Designing a minibinder against a Pseudomonas DUF4399 domain-containing protein

Target, a DUF4399 domain-containing protein from Pseudomonas: MTRIAVFCLLWLTALPASAEPYTQLRLQGVPDHGALRANNGSFTVQVVLAPALQPHHRLRLLLDDQAYGAPSRGPELPLVAIERGQHRLAVQILDGERVLQQSAQITFTLLRAHRR

Starting binder: DEDDYDAVREYALGVDPDVYPFVAVLKNNDDPDDVRIAPLSEDDPRFDDILDRFDAAVDSGGYTLYILVVALLLQ

Predicted structure:
Amino acid sequence: MTRIAVFCLLWLTALPASAEPYTQLRLQGVPDHGALRANNGSFTVQVVLAPALQPHHRLRLLLDDQAYGAPSRGPELPLVAIERGQHRLAVQILDGERVLQQSAQITFTLLRAHRR
Amino acid sequence: DEDDYDAVREYALGVDPDVYPFVAVLKNNDDPDDVRIAPLSEDDPRFDDILDRFDAAVDSGGYTLYILVVALLLQ
């Protein structure tokens, strides 16, 4: 009985605590807790990931906790005509329809257009 | 630019100066609609990365970097 319990525990500890395929996944180009001004609310963000994105995986933004745009290969993801104000942004790794991994969420403020 | 200062000050209203004493403002000299603002703290692990990227933009030309004290913006 003791040998069976140890074997089951070793199996549980061997299961994928390391199943996340990417050791680095973050957004770059938009400063967390920062702000940016972008013409008509349109800009791009860069995805920093390691190791390189597997061929069958796709990237998808979450804007204000909702899927934004179509999945793509990146590494630059566009945002178009985003409203002024505070927003939350994260990126997901997709395998088909399944979400494998998600970046930390950043917050930022989209500034009003320059007034001349 | 007075409008740029007003925009930075408006942003700074939401910044806690005890957490982020400074802000870095990166302006495109040729595009008034290209501005980035990042809050700065020496205790933030992103501090060096933010400044290295902003300095690289200045060194490439066409950008100007301002470092502003948040507490003074709020006065």
């Amino acid at each position: 009985m003791t040998r069976i319990a140890v074997f089951c525990l070793l199996w549980l500890t061997a299961l994928p605590a390391s199943a996340e395929p990417y050791t680095q996944l973050r957004l770059q180009g938009v400063p967390d807790h920062g702000a940016l001004r972008a013409n008509n609310g349109s800009f791009t963000v860069q995805v920093v990931l390691a190791p390189a994105l597997q061929p069958h995986h796709r990237l998808r933004l979450l804007l204000d906790d909702q899927a934004y745009g179509a999945p793509s290969r990146g590494p630059e993801l566009p945002l178009v005509a985003i409203e002024r104000g505070q927003h939350r942004l994260a990126v997901q790794i997709l395998d088909g329809e399944r979400v494998l991994q998600q970046s930390a969420q950043i917050t930022f403020t989209l500034l009003r257009a320059h007034r001349r | 630019d007075e409008d740029d200062y007003d925009a930075v000050r408006e942003y700074a209203l939401g910044v806690d100066p005890d957490v982020y004493p400074f802000v870095a403002v990166l302006k495109n000299n040729d595009d008034p609609d290209d501005v980035r603002i990042a809050p700065l703290s020496e205790d933030d692990p992103r501090f060096d990365d933010i400044l290295d990227r902003f300095d690289a933009a200045v060194d490439s030309g066409g950008y100007t970097l301002y470092i502003l004290v948040v507490a003074l913006l709020l006065q």

All structures here, and all verdicts on whether a swap strengthens, weakens or maintains binding, were computed rather than measured.

Trial 1. The swap I37L was made in the starting binder, the first template. Binder Ile37, in strand 2, formed a backbone hydrogen bond with target Ala35 and packed against it. The variant ranked far lower, and the template was kept. No reliable bound arrangement was predicted. Leucine has the same size as isoleucine but branches farther from the backbone, so this site probably depends on side-chain shape or on isoleucine's preference for strands.

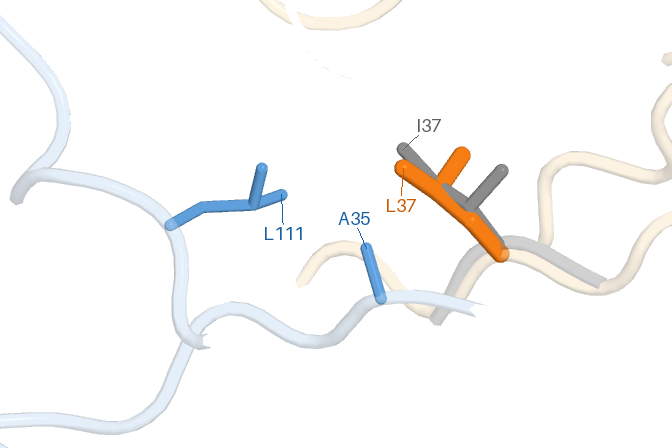
I37L near target Ala35 and Leu111, with the old side chain gray, the new one orange and target residues blue. Only one of the repeated predictions is pictured each time, with dashes for its possible hydrogen bonds; a bond that most other predictions lack is treated as absent in the text.

Trial 2. G62D replaced a binder loop glycine that had no consistent contact with the target. Predicted affinity fell sharply, and the swap was dropped. The binder could not be placed with confidence. Glycine allows backbone angles that other residues resist, so aspartate may have strained the binder's own fold.

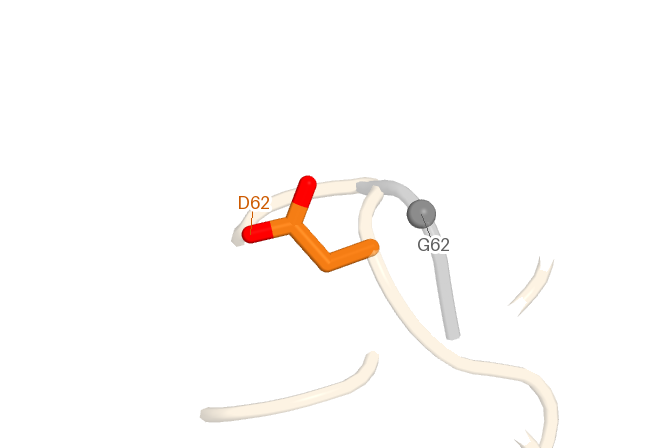
G62D, with no target residue near enough to draw.

Trial 3. D6E/Y11F/R53E changed two binder helices. In helix 1, Asp6 grazed target Arg112, while Tyr11 hydrogen-bonded to the backbone of target His33 and lay against target Gly34 and Ala35. In helix 2, Arg53 rested on target Gln28, close to the like charge of target Arg26. The result was a predicted gain, and this became the template. Binder Glu6 formed salt bridges with target Arg112 and Arg115, and binder Phe11 covered target His33, Gly34 and Ala35. Binder Glu53 still met target Gln28 and added a hydrogen bond to the backbone of target Gly29. Longer acidic reach and relief of charge repulsion are plausible reasons, though no swap was tested alone.

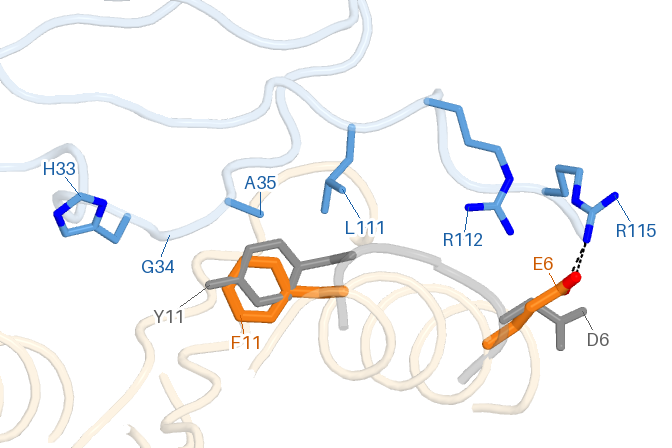
Y11F and D6E with target His33, Gly34, Ala35, Arg112 and Arg115.

Trial 4. P39H altered the binder's strand 2 proline, which sat against target His33. A large predicted loss followed, leaving the template unchanged. No convincing complex emerged. The compact, rigid proline ring may both fit this spot and steady the strand.

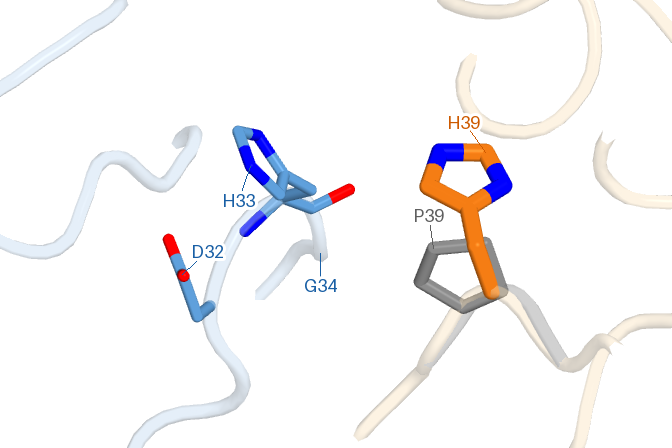
P39H beside target Asp32, His33 and Gly34.

Trial 5. In D3E/I37L/R46N, all three binder residues had touched the target. Asp3, in helix 1, formed salt bridges with target Arg37, Arg112 and Arg115; Ile37 paired with target Ala35; and Arg46, in helix 2, formed a salt bridge with target Asp32. The combination was expected to reduce affinity greatly and was discarded. Its placement was uncertain. I37L had done similar damage alone, so the other swaps could not be judged.

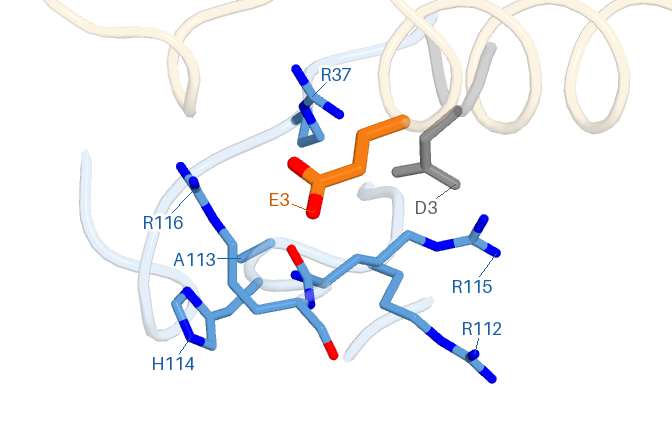
D3E with target Arg37 and the stretch from Arg112 to Arg116.

Trial 6. A38V enlarged a strand 2 alanine that only brushed target Pro31 and Gly34. It ranked lower and was not kept. Valine touched those residues just as lightly, while binder Glu53 lost its hydrogen bond to target Gly29. The added bulk may have nudged the binder without improving packing.

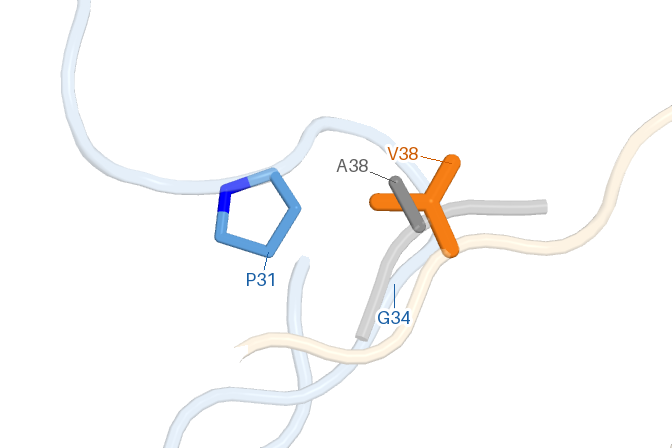
A38V beside target Pro31 and Gly34.

Trial 7. D33Y/I37V/A38G combined a loop swap with two in strand 2. Binder Asp33 had touched target Asn39 and hydrogen-bonded to the backbone of target His114, binder Ile37 had paired with target Ala35, and binder Ala38 had skimmed target Pro31 and Gly34. Predicted affinity fell, so the template stood. Binder Tyr33 lay along target Arg37, Ala38 and Asn39, and binder Val37 kept the backbone bond but lost the packing. Despite some new hydrogen bonds, binder Asp3 lost its salt bridges to target Arg37 and Arg112, and binder Asp1 its bond to target His114. These losses probably outweighed the additions, but no single swap can be blamed.

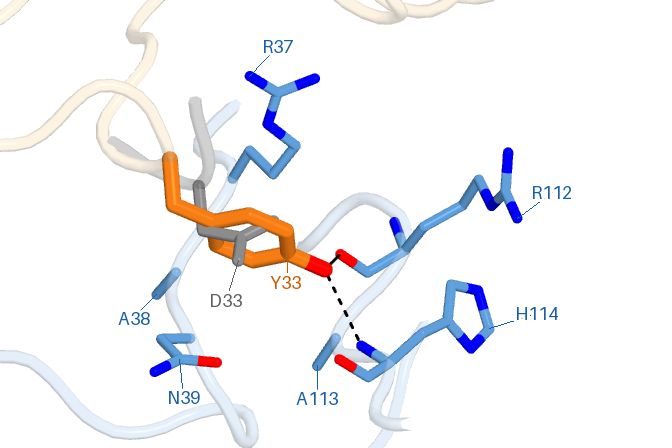
D33Y among target Arg37, Ala38, Asn39 and His114.

Trial 8. A38I put isoleucine where binder Ala38 lightly touched target Pro31 and Gly34. This was expected to hurt and was set aside. Isoleucine did pack against target Pro31, but binder Glu6 lost its salt bridge to target Arg115. As with valine, a larger side chain here seemed to disturb contacts elsewhere.

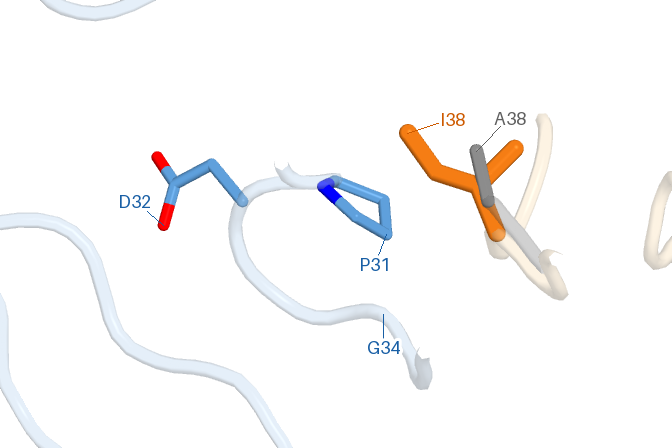
A38I with target Pro31, Asp32 and Gly34.

Trial 9. D3E/V35L/I37L changed binder Asp3, the partner of three target arginines, and binder Val35 and Ile37, which paired with and packed against target Arg37 and Ala35, respectively. The outcome was a predicted loss, and nothing was carried forward. The binder settled in a different orientation, where none of the new residues held a steady target contact. Disrupted strand pairing is a likely cause.

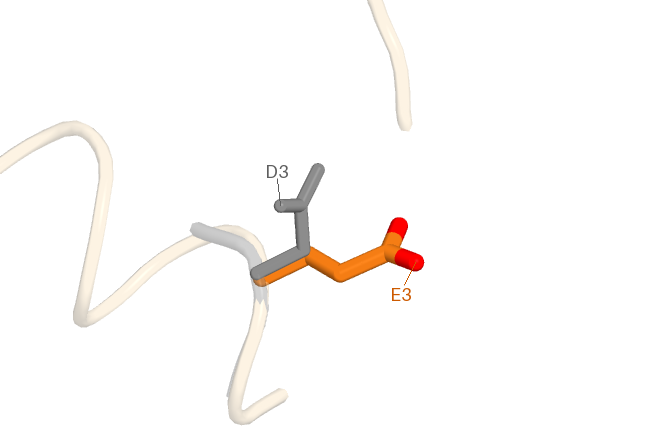
A close view of D3E in the binder.

Trial 10. V35L was tried alone, at the strand 2 valine that shared a backbone hydrogen bond with target Arg37 and leaned on it. Predicted affinity rose, making this the template. Leucine preserved both contacts. Elsewhere, binder Glu2 gained a salt bridge with target Arg116, and binder Arg46 came against target His33. The longer side chain may fit better along the nonpolar stem of target Arg37.

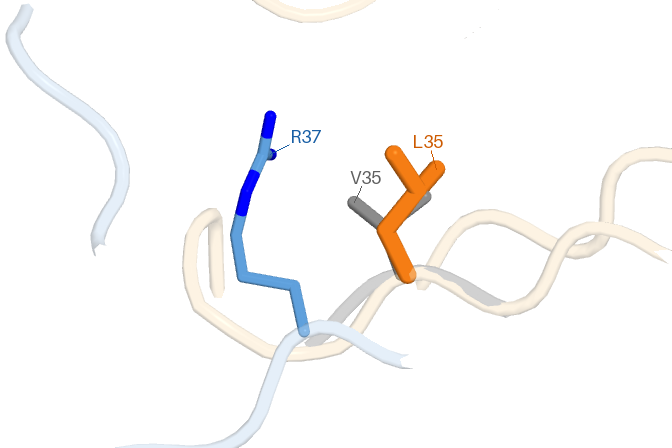
V35L next to target Arg37.

Trial 11. V8A shortened a helix 1 valine with no regular target contact. The variant ranked much lower and was rejected. It had no dependable docking position. Interface contacts do not explain this, although the valine may support the binder's internal packing.

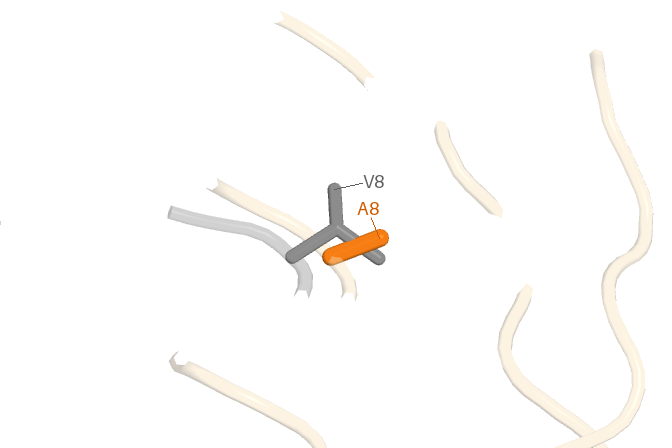
V8A, with no target residue within drawing range.

Trial 12. I37L was applied to the template carrying binder Leu35, where Ile37 still paired with target Ala35. The predicted loss was large, and isoleucine stayed. The binder adopted another orientation, with its Leu37 making no lasting target contact. Leucine's benefit two positions earlier apparently did not extend along the strand.

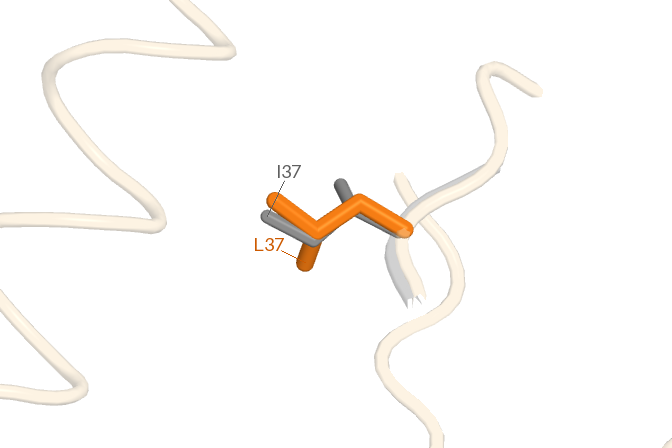
A close view of I37L in the binder.

Trial 13. F11Y/L35I/I37G changed three nonpolar binder residues: Phe11 on target Gly34 and Ala35, Leu35 on target Arg37, and Ile37 on target Ala35. Predicted affinity dropped steeply, and the template remained. No trustworthy complex was obtained. Glycine removes side-chain packing and loosens a strand, making I37G a reasonable suspect, though its effect was not isolated.

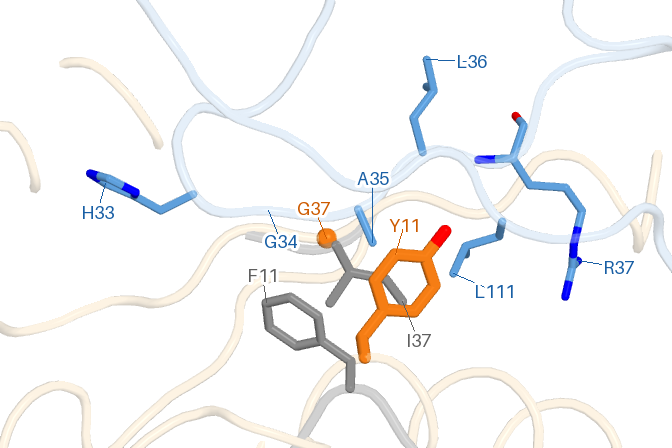
I37G and F11Y with target His33 through Arg37 and Leu111.

Trial 14. I37Y introduced an aromatic ring where binder Ile37 met target Ala35. It was expected to hurt severely and was not adopted. The bound position could not be established. Tyrosine is generally comfortable in strands, which suggests that this site selects for shape as well as strand preference.

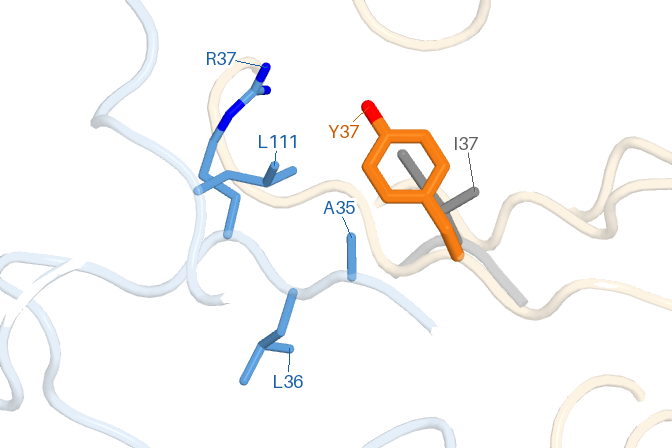
I37Y near target Ala35, Leu36, Arg37 and Leu111.

Trial 15. P32K/D34R/I37A spanned strand 2 and the loop before it. Binder Pro32 had hydrogen-bonded through its backbone to target Arg37 and rested on target His114, binder Asp34 had grazed target Arg37, and binder Ile37 had paired with target Ala35. The design ranked far below the template and was dropped. No clear binding mode appeared. Positive charges near the target's arginines, a looser loop and reduced packing could each have contributed.

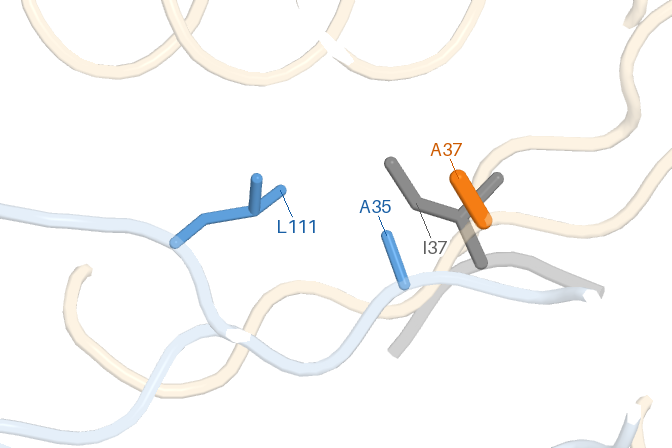
I37A with target Ala35 and Leu111.

Trial 16. L35E/A38V/E53Y replaced binder Leu35, which lay on target Arg37; binder Ala38, which brushed target Pro31 and Gly34; and binder Glu53, which contacted target Gln28 and Gly29. The trial gave a large predicted loss, and the template was retained. The complex was too uncertain to assign contacts. A38V had already been unfavorable alone, and giving up leucine's nonpolar surface may have added to the cost, despite glutamate's charge complementing target Arg37.

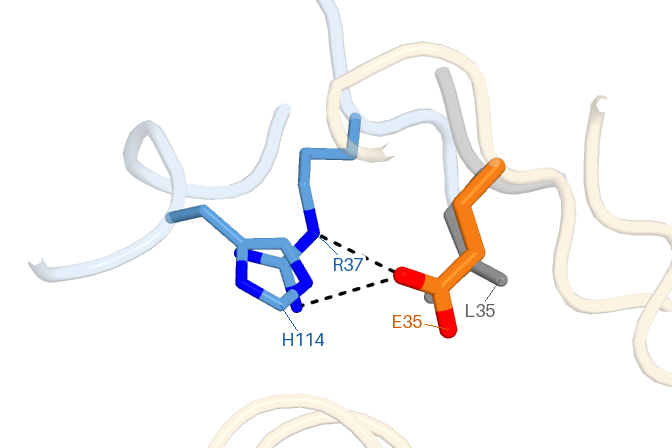
L35E with target Arg37 and His114.

Trial 17. F54Y added a hydroxyl to a helix 2 phenylalanine that had no stable target contact. The swap was expected to enhance affinity and entered the template. Binder Tyr54 just reached target Pro31, while target His33 regained contact with binder Phe11 and lost it with binder Arg46. These small shifts do not clearly explain the gain.

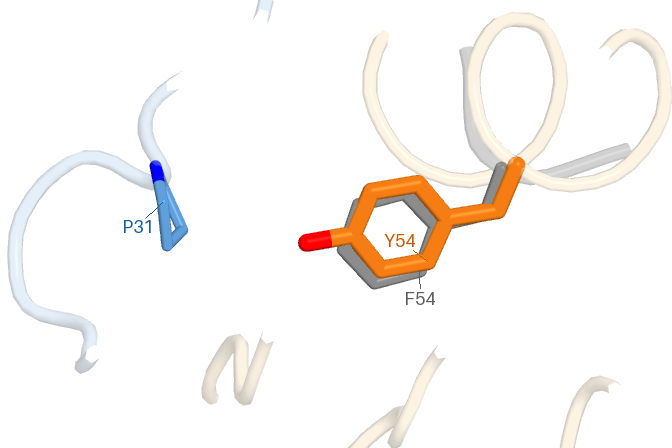
F54Y near target Pro31.

Trial 18. I37L was made in the template carrying binder Tyr54, with Ile37 again bonded to and packed against target Ala35. It ranked far lower and was discarded. Leucine held no steady target contact, binder Asp3 lost its salt bridges to target Arg37 and Arg112, and binder Asp33 lost its backbone pairing with target Ala38. A local misfit seemed to spread across the interface.

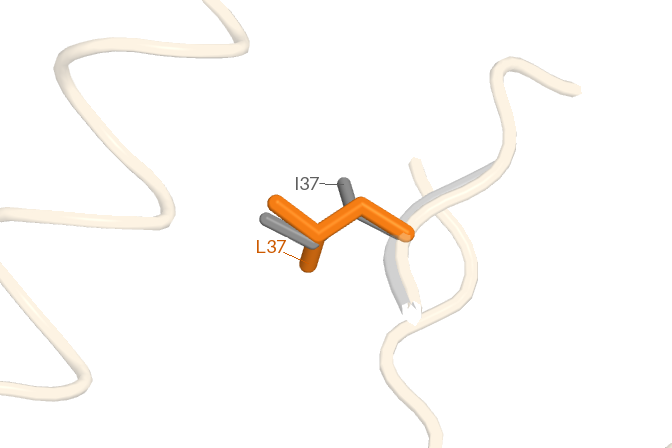
The binder's old and new side chains for I37L.

Trial 19. D30N/I37L/F47Y changed binder Ile37, the partner of target Ala35, along with the binder's loop Asp30 and helix 2 Phe47, neither of which consistently touched the target. Predicted affinity fell greatly, and the swaps were not kept. No credible bound structure resulted. I37L could account for this by itself, leaving the other two unresolved.

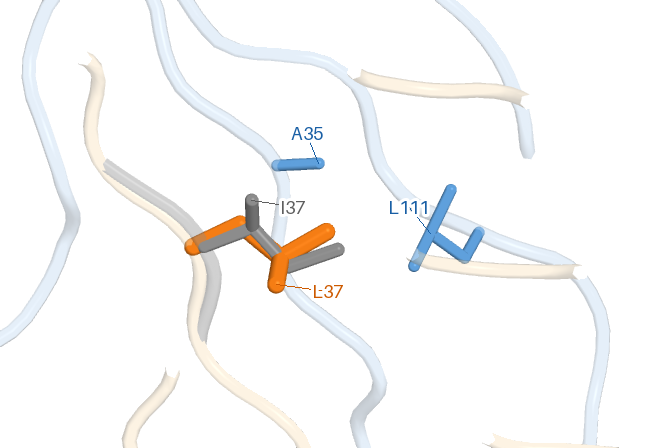
I37L alongside target Ala35 and Leu111.

The best design was the template from trial 17, carrying D6E/Y11F/V35L/R53E/F54Y. It ranked far higher than the starting binder, and its interface was predicted with confidence.

Final binder: DEDDYEAVREFALGVDPDVYPFVAVLKNNDDPDDLRIAPLSEDDPRFDDILDEYDAAVDSGGYTLYILVVALLLQ

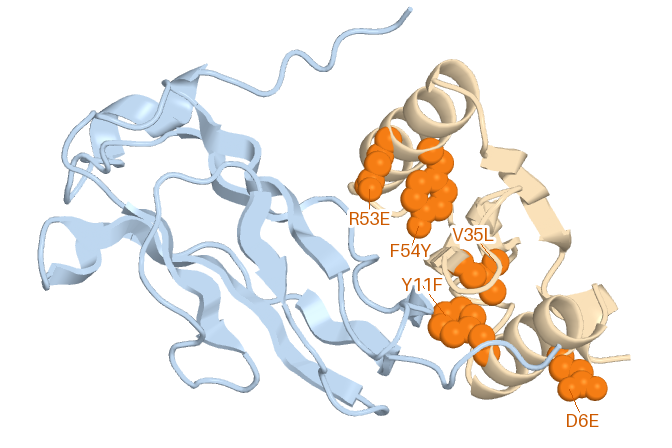
The final complex, with the target pale blue, the binder pale orange and side chains that differ from the start as orange spheres.

The predictions favored a binder strand paired backbone to backbone with target Ala35 and Arg37. Along that binder strand, they preferred leucine at 35, isoleucine at 37, a small alanine at 38 and proline at 39. Every design that replaced binder Ile37 ranked lower, with leucine and tyrosine each causing a large predicted loss alone. In the preceding loop, binder Pro32 and Asp33 extended the backbone hydrogen bonding across target Arg37, Ala38 and Asn39.

Around the strand, the favored design matched the target's charges. Binder Asp3, Asp4 and Glu6 together engaged target Arg37 and Arg112, binder Asp1 met target His114, and binder Arg46 paired with target Asp32. Binder Phe11 laid a nonpolar ring over target His33 to Ala35, and binder Glu53 replaced a positive charge near target Arg26, though these two and Glu6 were supported only as a group. Tyrosine was preferred to phenylalanine at binder position 54.

The predictions argued against reshaping binder Ile37, enlarging binder Ala38 and, less certainly, adding positive charge near the target's arginines. They also favored keeping binder Val8 and Gly62, which made no steady target contact but may maintain the fold that presents the strand.